A tryptophan on a helix, with leucine and phenylalanine side chains nearby, marks this site on the Rhodospirillales endoribonuclease YbeY. The binder is a helical, 93-residue minibinder.

Target: MSINLEIRHKNWINLVGDPKGLCLCAARAALKSVGVSGQNIEIGVILADNKFVQILNQKWRGKDFPTNVLAFPNQERHDDLSRLNLLGDIVIAAGVVKQEAKDQKKTISDHVAHMIVHGTLHLLGYDHISEKSAVEMELLEINALSGINIANPYFSN

Starting binder: SYLSEEEIREAYKEDLRELAELAVNGDKEGFEKKAAEIVEDAKKKVAEELKSVLVEVFEEELKEIAAENGTEFADHFFYYLAFIRVVNRILDQ

In silico complex, binder last:
């Protein structure tokens, strides 16, 4: 499994000590939770600022505000089983994730791991549009994060 | 940022001093191992610097060309992603 990491915002190194290691660990956990082998899988990750995410959210989602994570599934993966399987790209907003981690009383690293798991499941075709799909996706996230020693993010304290 | 001669000197002075000590002491196996470690670290740092600069400059030029053609960076986001992928595939070898 490989991570194509781009760090657009220098503060990410101060927020997360080993960004590439964290992304790889979290993405593998997400794949494991759905029974998918990480062999020959490629995921792009952009660790960005709020403005970068806001621009993309407006363009591709029609919402003019920064969100915590965006997922862009690979549109070129039609019947290409002989190559690396690029699932797509995940984009994370530093300011949103930092504030959410503070509000939810969790470490920034744990919250970033959750965003990577969430984004990876979206790249695999999971969604949370219905109540049933939301429950299924949350259970997969909880299971993935538990496998890397991260507490259930949906626990209200 | 770019690696200057001064930054390279500072980054590797301690390692190269240790390498010189291995040489003076006639420790051939230690010398060969340490030399390989220094060079691999330097290659990795240069590759990481080049990746960052290429992506940054491409984004700047893409924004400028997009604006000149009545579009925005976000309209061409998937080419930005494609370039990052090419850079990583080539420079991570």
């Amino acid at each position: 499994m490989s991570i194509n990491l781009e760090i657009r915002h220098k503060n990410w190194i101060n927020l997360v000590g080993d960004p590439k290691g964290l992304c790889l660990c979290a993405a593998r956990a997400a794949l494991k939770s759905v029974g998918v082998s990480g062999q020959n899988i490629e995921i792009g990750v952009i660790l960005a600022d709020n403005k970068f995410v806001q621009i993309l959210n407006q363009k591709w989602r029609g919402k003019d505000f920064p969100t915590n994570v965006l997922a862009f599934p690979n549109q070129e993966r039609h019947d290409d089983l002989s190559r690396l399987n690029l699932l797509g790209d995940i984009v994370i907003a530093a300011g949103v994730v930092k504030q959410e981690a503070k509000d939810q009383k969790k470490t920034i690293s744990d919250h970033v791991a959750h965003m990577i798991v969430h984004g990876t499941l979206h790249l695999l075709g999971y969604d949370h549009i219905s109540e049933k799909s939301a429950v299924e996706m949350e259970l997969l996230e909880i299971n993935a994060l538990s496998g890397i020693n991260i507490a259930n993010p949906y626990f209200s304290n | 940022s770019y690696l200057s001669e001064e930054e390279i000197r500072e980054a590797y002075k301690e390692d190269l001093r240790e390498l010189a000590e291995l040489a003076v002491n006639g420790d051939k196996e230690g010398f060969e191992k340490k030399a390989a470690e220094i060079v691999e670290d330097a290659k990795k740092k240069v590759a990481e610097e080049l990746k960052s600069v290429l992506v940054e400059v491409f984004e700047e030029e893409l924004k400028e060309i997009a604006a000149e053609n009545g579009t925005e960076f976000a309209d061409h986001f998937f080419y930005y992603l494609a370039f990052i992928r090419v850079v990583n595939r080539i420079l991570d070898q």

All structures, and all verdicts on whether binding rises, falls or holds, come from computation rather than experiment. Each step mutates the template, the best binder so far, and only improvements are kept.

## Step 1: V55R/F77G

Binder Val55 touches target Glu6, while binder Phe77 rests against target Ile46, Phe52, Leu56 and Phe72. True or false: this variant binds less tightly than the template.

Result: True, as predicted. No reliable pose emerges, so new contacts are unknown. Losing the ring plausibly hurts, though Arg55 may contribute.

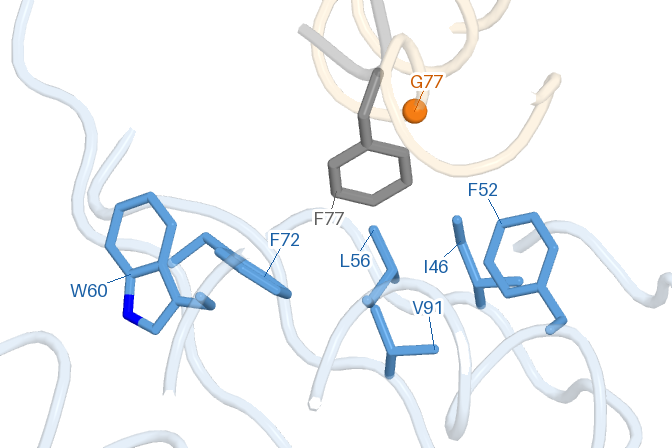
F77G among target Ile46, Phe52, Leu56 and Phe72, with the old side chain gray, the new orange and target residues blue. Here and below, any dashes link polar atoms that lie close in one sampled model; the text counts only contacts that most of the models share.

## Step 2: A74Y

Binder Ala74 touches target Lys59, and its backbone hydrogen-bonds to target Trp60. Is tyrosine worth trying?

Result: Probably, yes. A gain is predicted, and A74Y enters the template. The ring meets target Phe52, Ile55 and Leu56, likely covering more nonpolar surface. Binder Asp92 also gains a salt bridge to target Lys20.

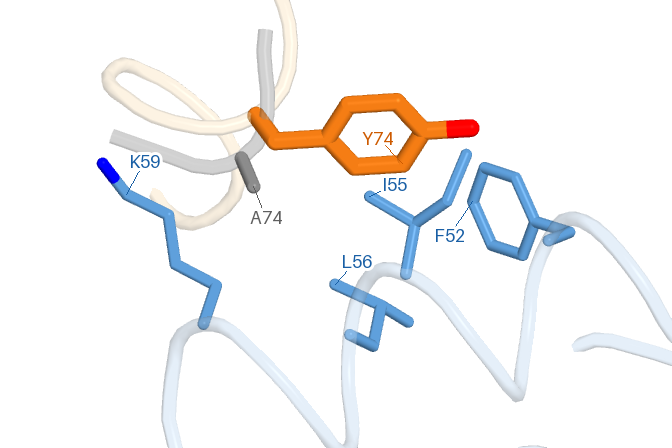
A74Y beside target Phe52, Ile55, Leu56 and Lys59.

## Step 3: Y74V/R89M

Binder Tyr74 contacts target Phe52, Ile55 and Leu56. Binder Arg89 pairs with target Glu42 but lies near the like-charged target Arg83. Should these mutations leave binding intact or change it?

Result: Change it, for the better, by prediction; both are kept. Val74 touches target Ile55 and Lys59 and recovers the backbone bond to Trp60, while Met89 only grazes target Glu42. Better seating or less repulsion could explain the gain.

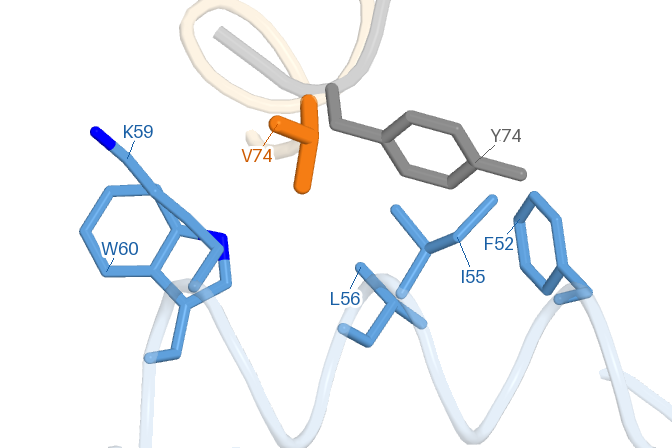
Y74V near target Ile55, Lys59 and Trp60.

## Step 4: A47G

Binder Ala47 sits in a loop with no lasting target contact. What is the binding verdict on glycine?

Result: Favorable in the model, so A47G stays. Glycine makes no steady contact either, but binder Ser52 gains a hydrogen bond to target Glu6. A more flexible loop may let the following helix settle.

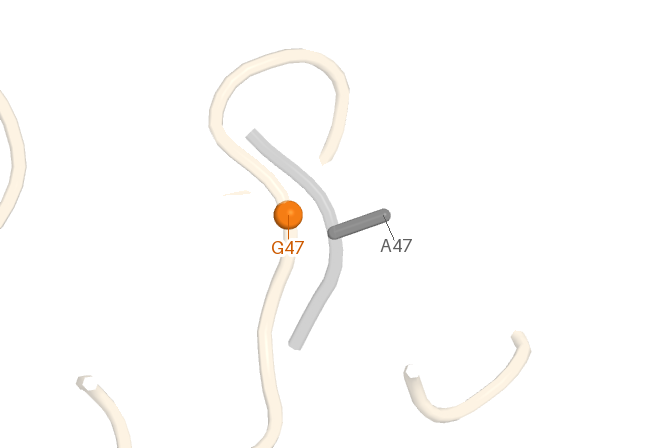
A47G, with no target residue close enough to draw.

## Step 5: Y80F/I84S

On helix 4, binder Tyr80 hydrogen-bonds to target Arg8 and touches Ile46 and Phe52; binder Ile84 contacts target Glu6 and Ile46. True or false: these mutations strengthen binding.

Result: False; predicted binding is far weaker. The pose shifts, Phe80 only brushes target Glu6 and Arg8, and Ser84 holds no steady contact. The missing hydroxyl, the lost bulk or both may be responsible.

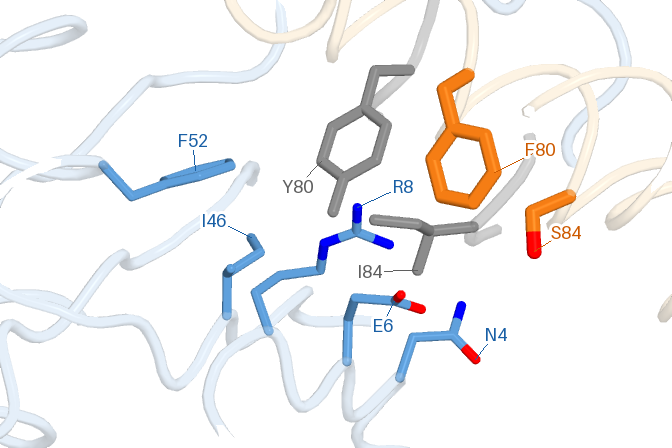
Y80F/I84S near target Glu6, Arg8, Ile46 and Phe52.

## Step 6: V55H

Binder Val55, on helix 3, leans against target Glu6. Briefly: V55H and binding?

Result: Predicted to impair it badly. Histidine hardly reaches target Glu6, and binder Ser52 loses its bond to that residue. The larger ring probably fits poorly here.

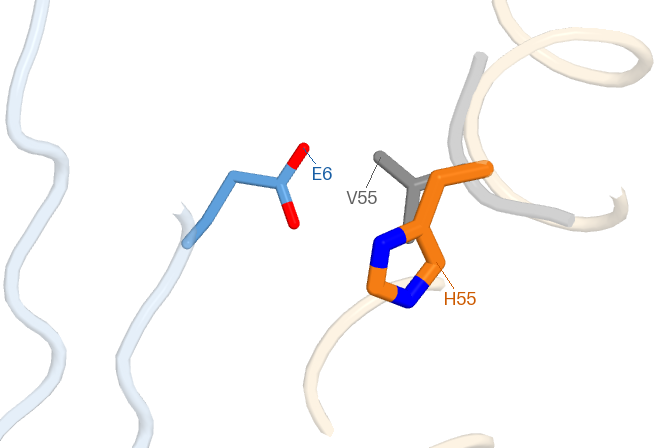
V55H beside target Glu6.

## Step 7: F77L/D92Y

Binder Phe77 fills the target's nonpolar patch, and binder Asp92 pairs with target Lys20. True or false: this variant binds less tightly than the template.

Result: True, with a large predicted loss. Leu77 touches target Leu56, Trp60 and Phe72 but gives up Ile46 and Phe52. Uncharged Tyr92 loses the salt bridge. Both could contribute.

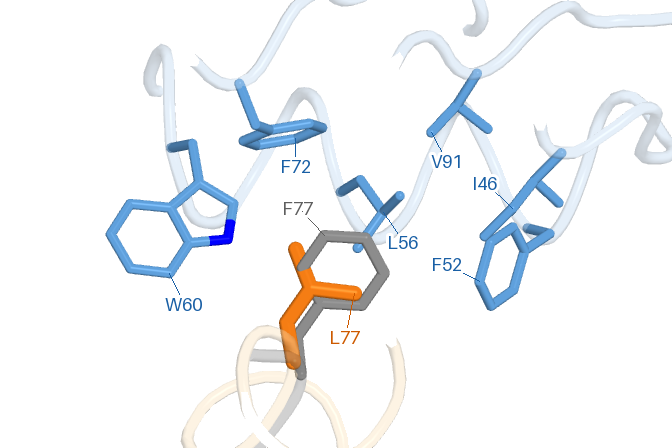
F77L among target Ile46, Phe52, Leu56, Trp60 and Phe72.

## Step 8: F77L

Binder Phe77 spans target Ile46, Phe52, Leu56 and Phe72. Is leucine worthwhile on its own?

Result: Probably not; binding is predicted to fall. The pose shifts, and leucine again misses target Ile46 and Phe52, apparently too small to span the patch. The milder loss suggests that D92Y added to the damage in step 7.

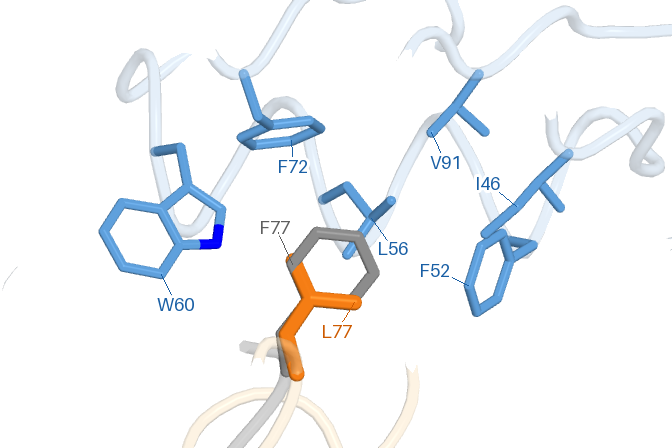
F77L alone, near target Ile46, Phe52, Leu56, Trp60 and Phe72.

## Step 9: K28R/F77G

Binder Lys28, on helix 2, forms a salt bridge with target Glu76, and Phe77 occupies the nonpolar patch. Should binding stay intact or change?

Result: The prediction is a change, much for the worse. In a different pose, Arg28 meets target Glu42 and Leu86, and Gly77 makes a backbone hydrogen bond with target Pro73. The original arrangement likely depends on the missing ring, though K28R is not tested alone.

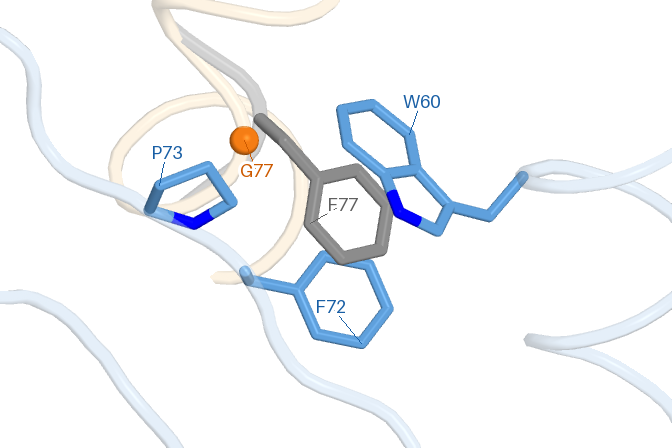
F77G near target Trp60, Phe72 and Pro73, with the old binder laid onto the new pose.

## Step 10: L81N

Binder Leu81, on helix 4, lies against target Ile46 and Asp89. What is the verdict on asparagine?

Result: Strongly unfavorable in the model. Asn81 hydrogen-bonds to target Asp89 but loses Ile46. One polar bond evidently does not repay the lost nonpolar contact and the cost of shedding water from an amide.

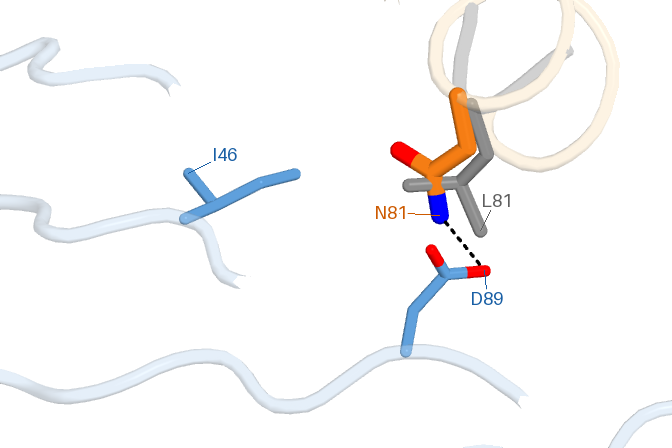
L81N beside target Ile46 and Asp89.

## Step 11: K34R/M89R

Binder Lys34, on helix 2, has no lasting target contact, and binder Met89 skims target Asn4 and Glu42. True or false: these mutations strengthen binding.

Result: True, predicted binding improves, and both join the template. Arg34 makes no steady contact, while Arg89 regains its salt bridge to target Glu42, despite nearby Arg83. That bridge is the visible explanation, but neither mutation is isolated.

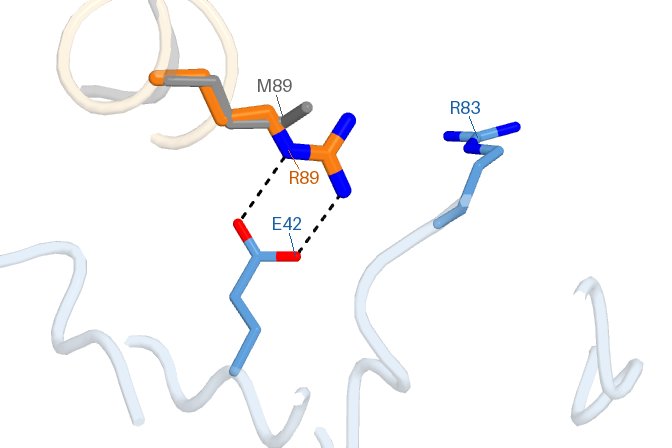
M89R near target Glu42 and Arg83.

## Step 12: V74Y/L81F

Binder Val74 touches target Ile55 and Lys59, and binder Leu81 touches target Asp89. Briefly: two aromatic rings and binding?

Result: Predicted to impair it. Tyr74 reaches target Phe52, Ile55 and Leu56, and Phe81 meets target Ile46, Phe72, Asp89 and Val91. These added contacts do not explain the loss. Tyrosine helped in step 2, so crowding from Phe81 or from the pair is possible.

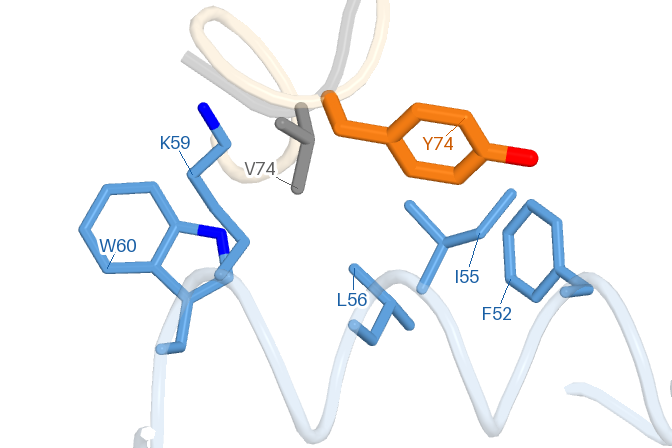
V74Y beside target Phe52, Ile55, Leu56, Lys59 and Trp60.

## Step 13: V55L/D92E

Binder Val55 contacts target Glu6, and binder Asp92 pairs with target Lys20. True or false: this variant binds less tightly than the template.

Result: True, according to the prediction. Both new residues keep their partners, but binder Ser52 loses its bond to target Glu6. Longer side chains may disturb the spacing.

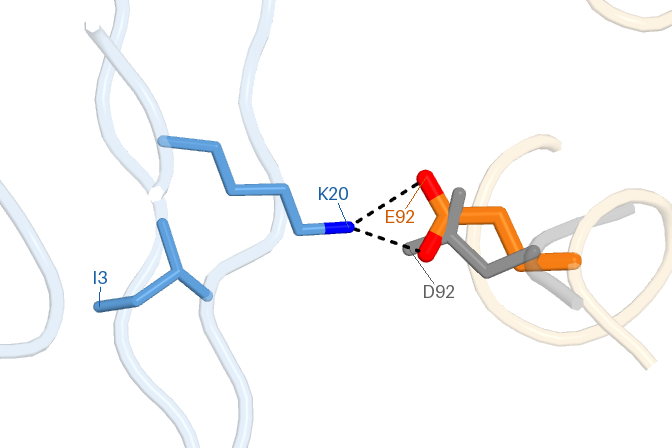
D92E near target Ile3 and Lys20.

## Step 14: F78L/D92R

Binder Phe78 sits against target Trp60 and Phe72, while binder Asp92 offsets the charge of target Lys20. Are these mutations worth making?

Result: Probably not; a steep fall is predicted. Leu78 keeps only target Trp60, and Arg92 has no stable partner. Reduced aromatic contact and the reversed charge are both plausible causes.

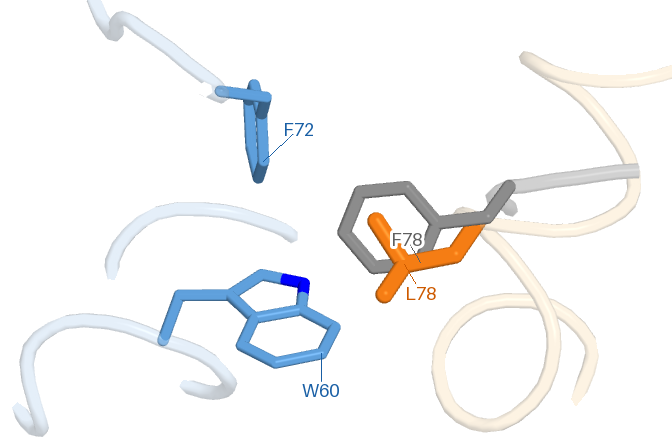
F78L beside target Trp60 and Phe72.

## Step 15: F77Y

Binder Phe77 nestles among target Ile46, Phe52, Leu56 and Phe72. Should one added hydroxyl leave binding intact or change it?

Result: Change it, with a large predicted loss. Tyr77 touches target Arg8, Ile46 and Phe52 but leaves Leu56 and Phe72. The hydroxyl probably resists burial and displaces the ring.

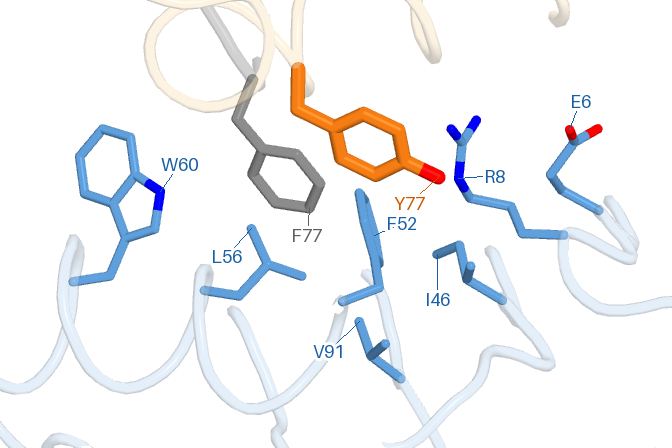
F77Y near target Arg8, Ile46, Phe52 and Leu56.

## Step 16: I84N/N88M

Binder Ile84 contacts target Glu6 and Ile46. Binder Asn88 touches target Asn4 and hydrogen-bonds to the Leu5 backbone. What is the binding verdict?

Result: Unfavorable, with much weaker binding predicted. Asn84 hydrogen-bonds to target Glu6 but loses Ile46; Met88 touches target Glu6 and loses the backbone bond. Exchanging polar and nonpolar character seems to mismatch this strand surface, though the effects cannot be separated.

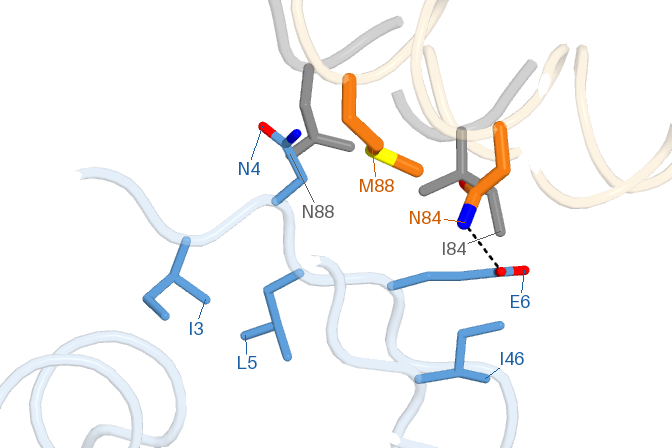
I84N/N88M near target Asn4, Leu5, Glu6 and Ile46.

## What the target wants

The best design comes from step 11 and carries K34R/A47G/A74V. Its interface is confidently modelled, and its predicted binding far exceeds the starting binder's.

Final binder: SYLSEEEIREAYKEDLRELAELAVNGDKEGFEKRAAEIVEDAKKKVGEELKSVLVEVFEEELKEIAAENGTEFVDHFFYYLAFIRVVNRILDQ

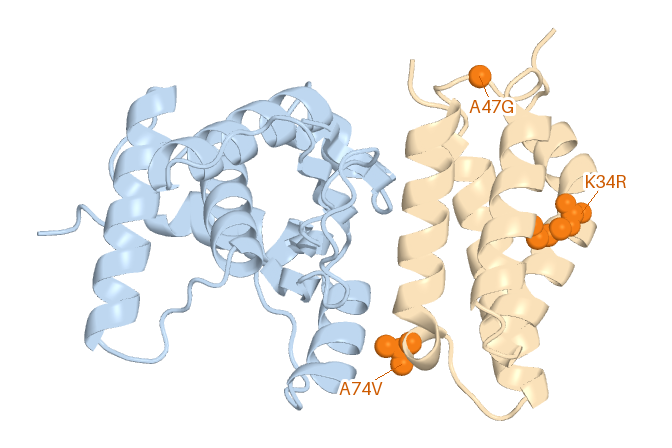
The final complex, with the target pale blue, the binder pale orange and side chains that differ from the start as orange spheres.

The predictions favor a nonpolar center on binder helix 4. Phe77 has the clearest case, spanning target Ile46, Phe52, Leu56 and Phe72 better than leucine or tyrosine does. Leu81 is preferred to asparagine. Combined mutations give less direct support to Phe78 against target Trp60, Ile84 against Ile46, and Val74 against Ile55.

Around this center, the favored binder keeps polar partners: Tyr80 for target Arg8, Asn88 for the target Leu5 backbone, Arg89 for target Glu42 and Asp92 for target Lys20. It also has compact Val55 beside target Glu6 and glycine at loop position 47.

The predictions argue against shrinking the central rings, putting polar groups into the nonpolar patch, enlarging binder position 55 or removing the negative charge at 92. Extra contacts alone do not guarantee stronger predicted binding.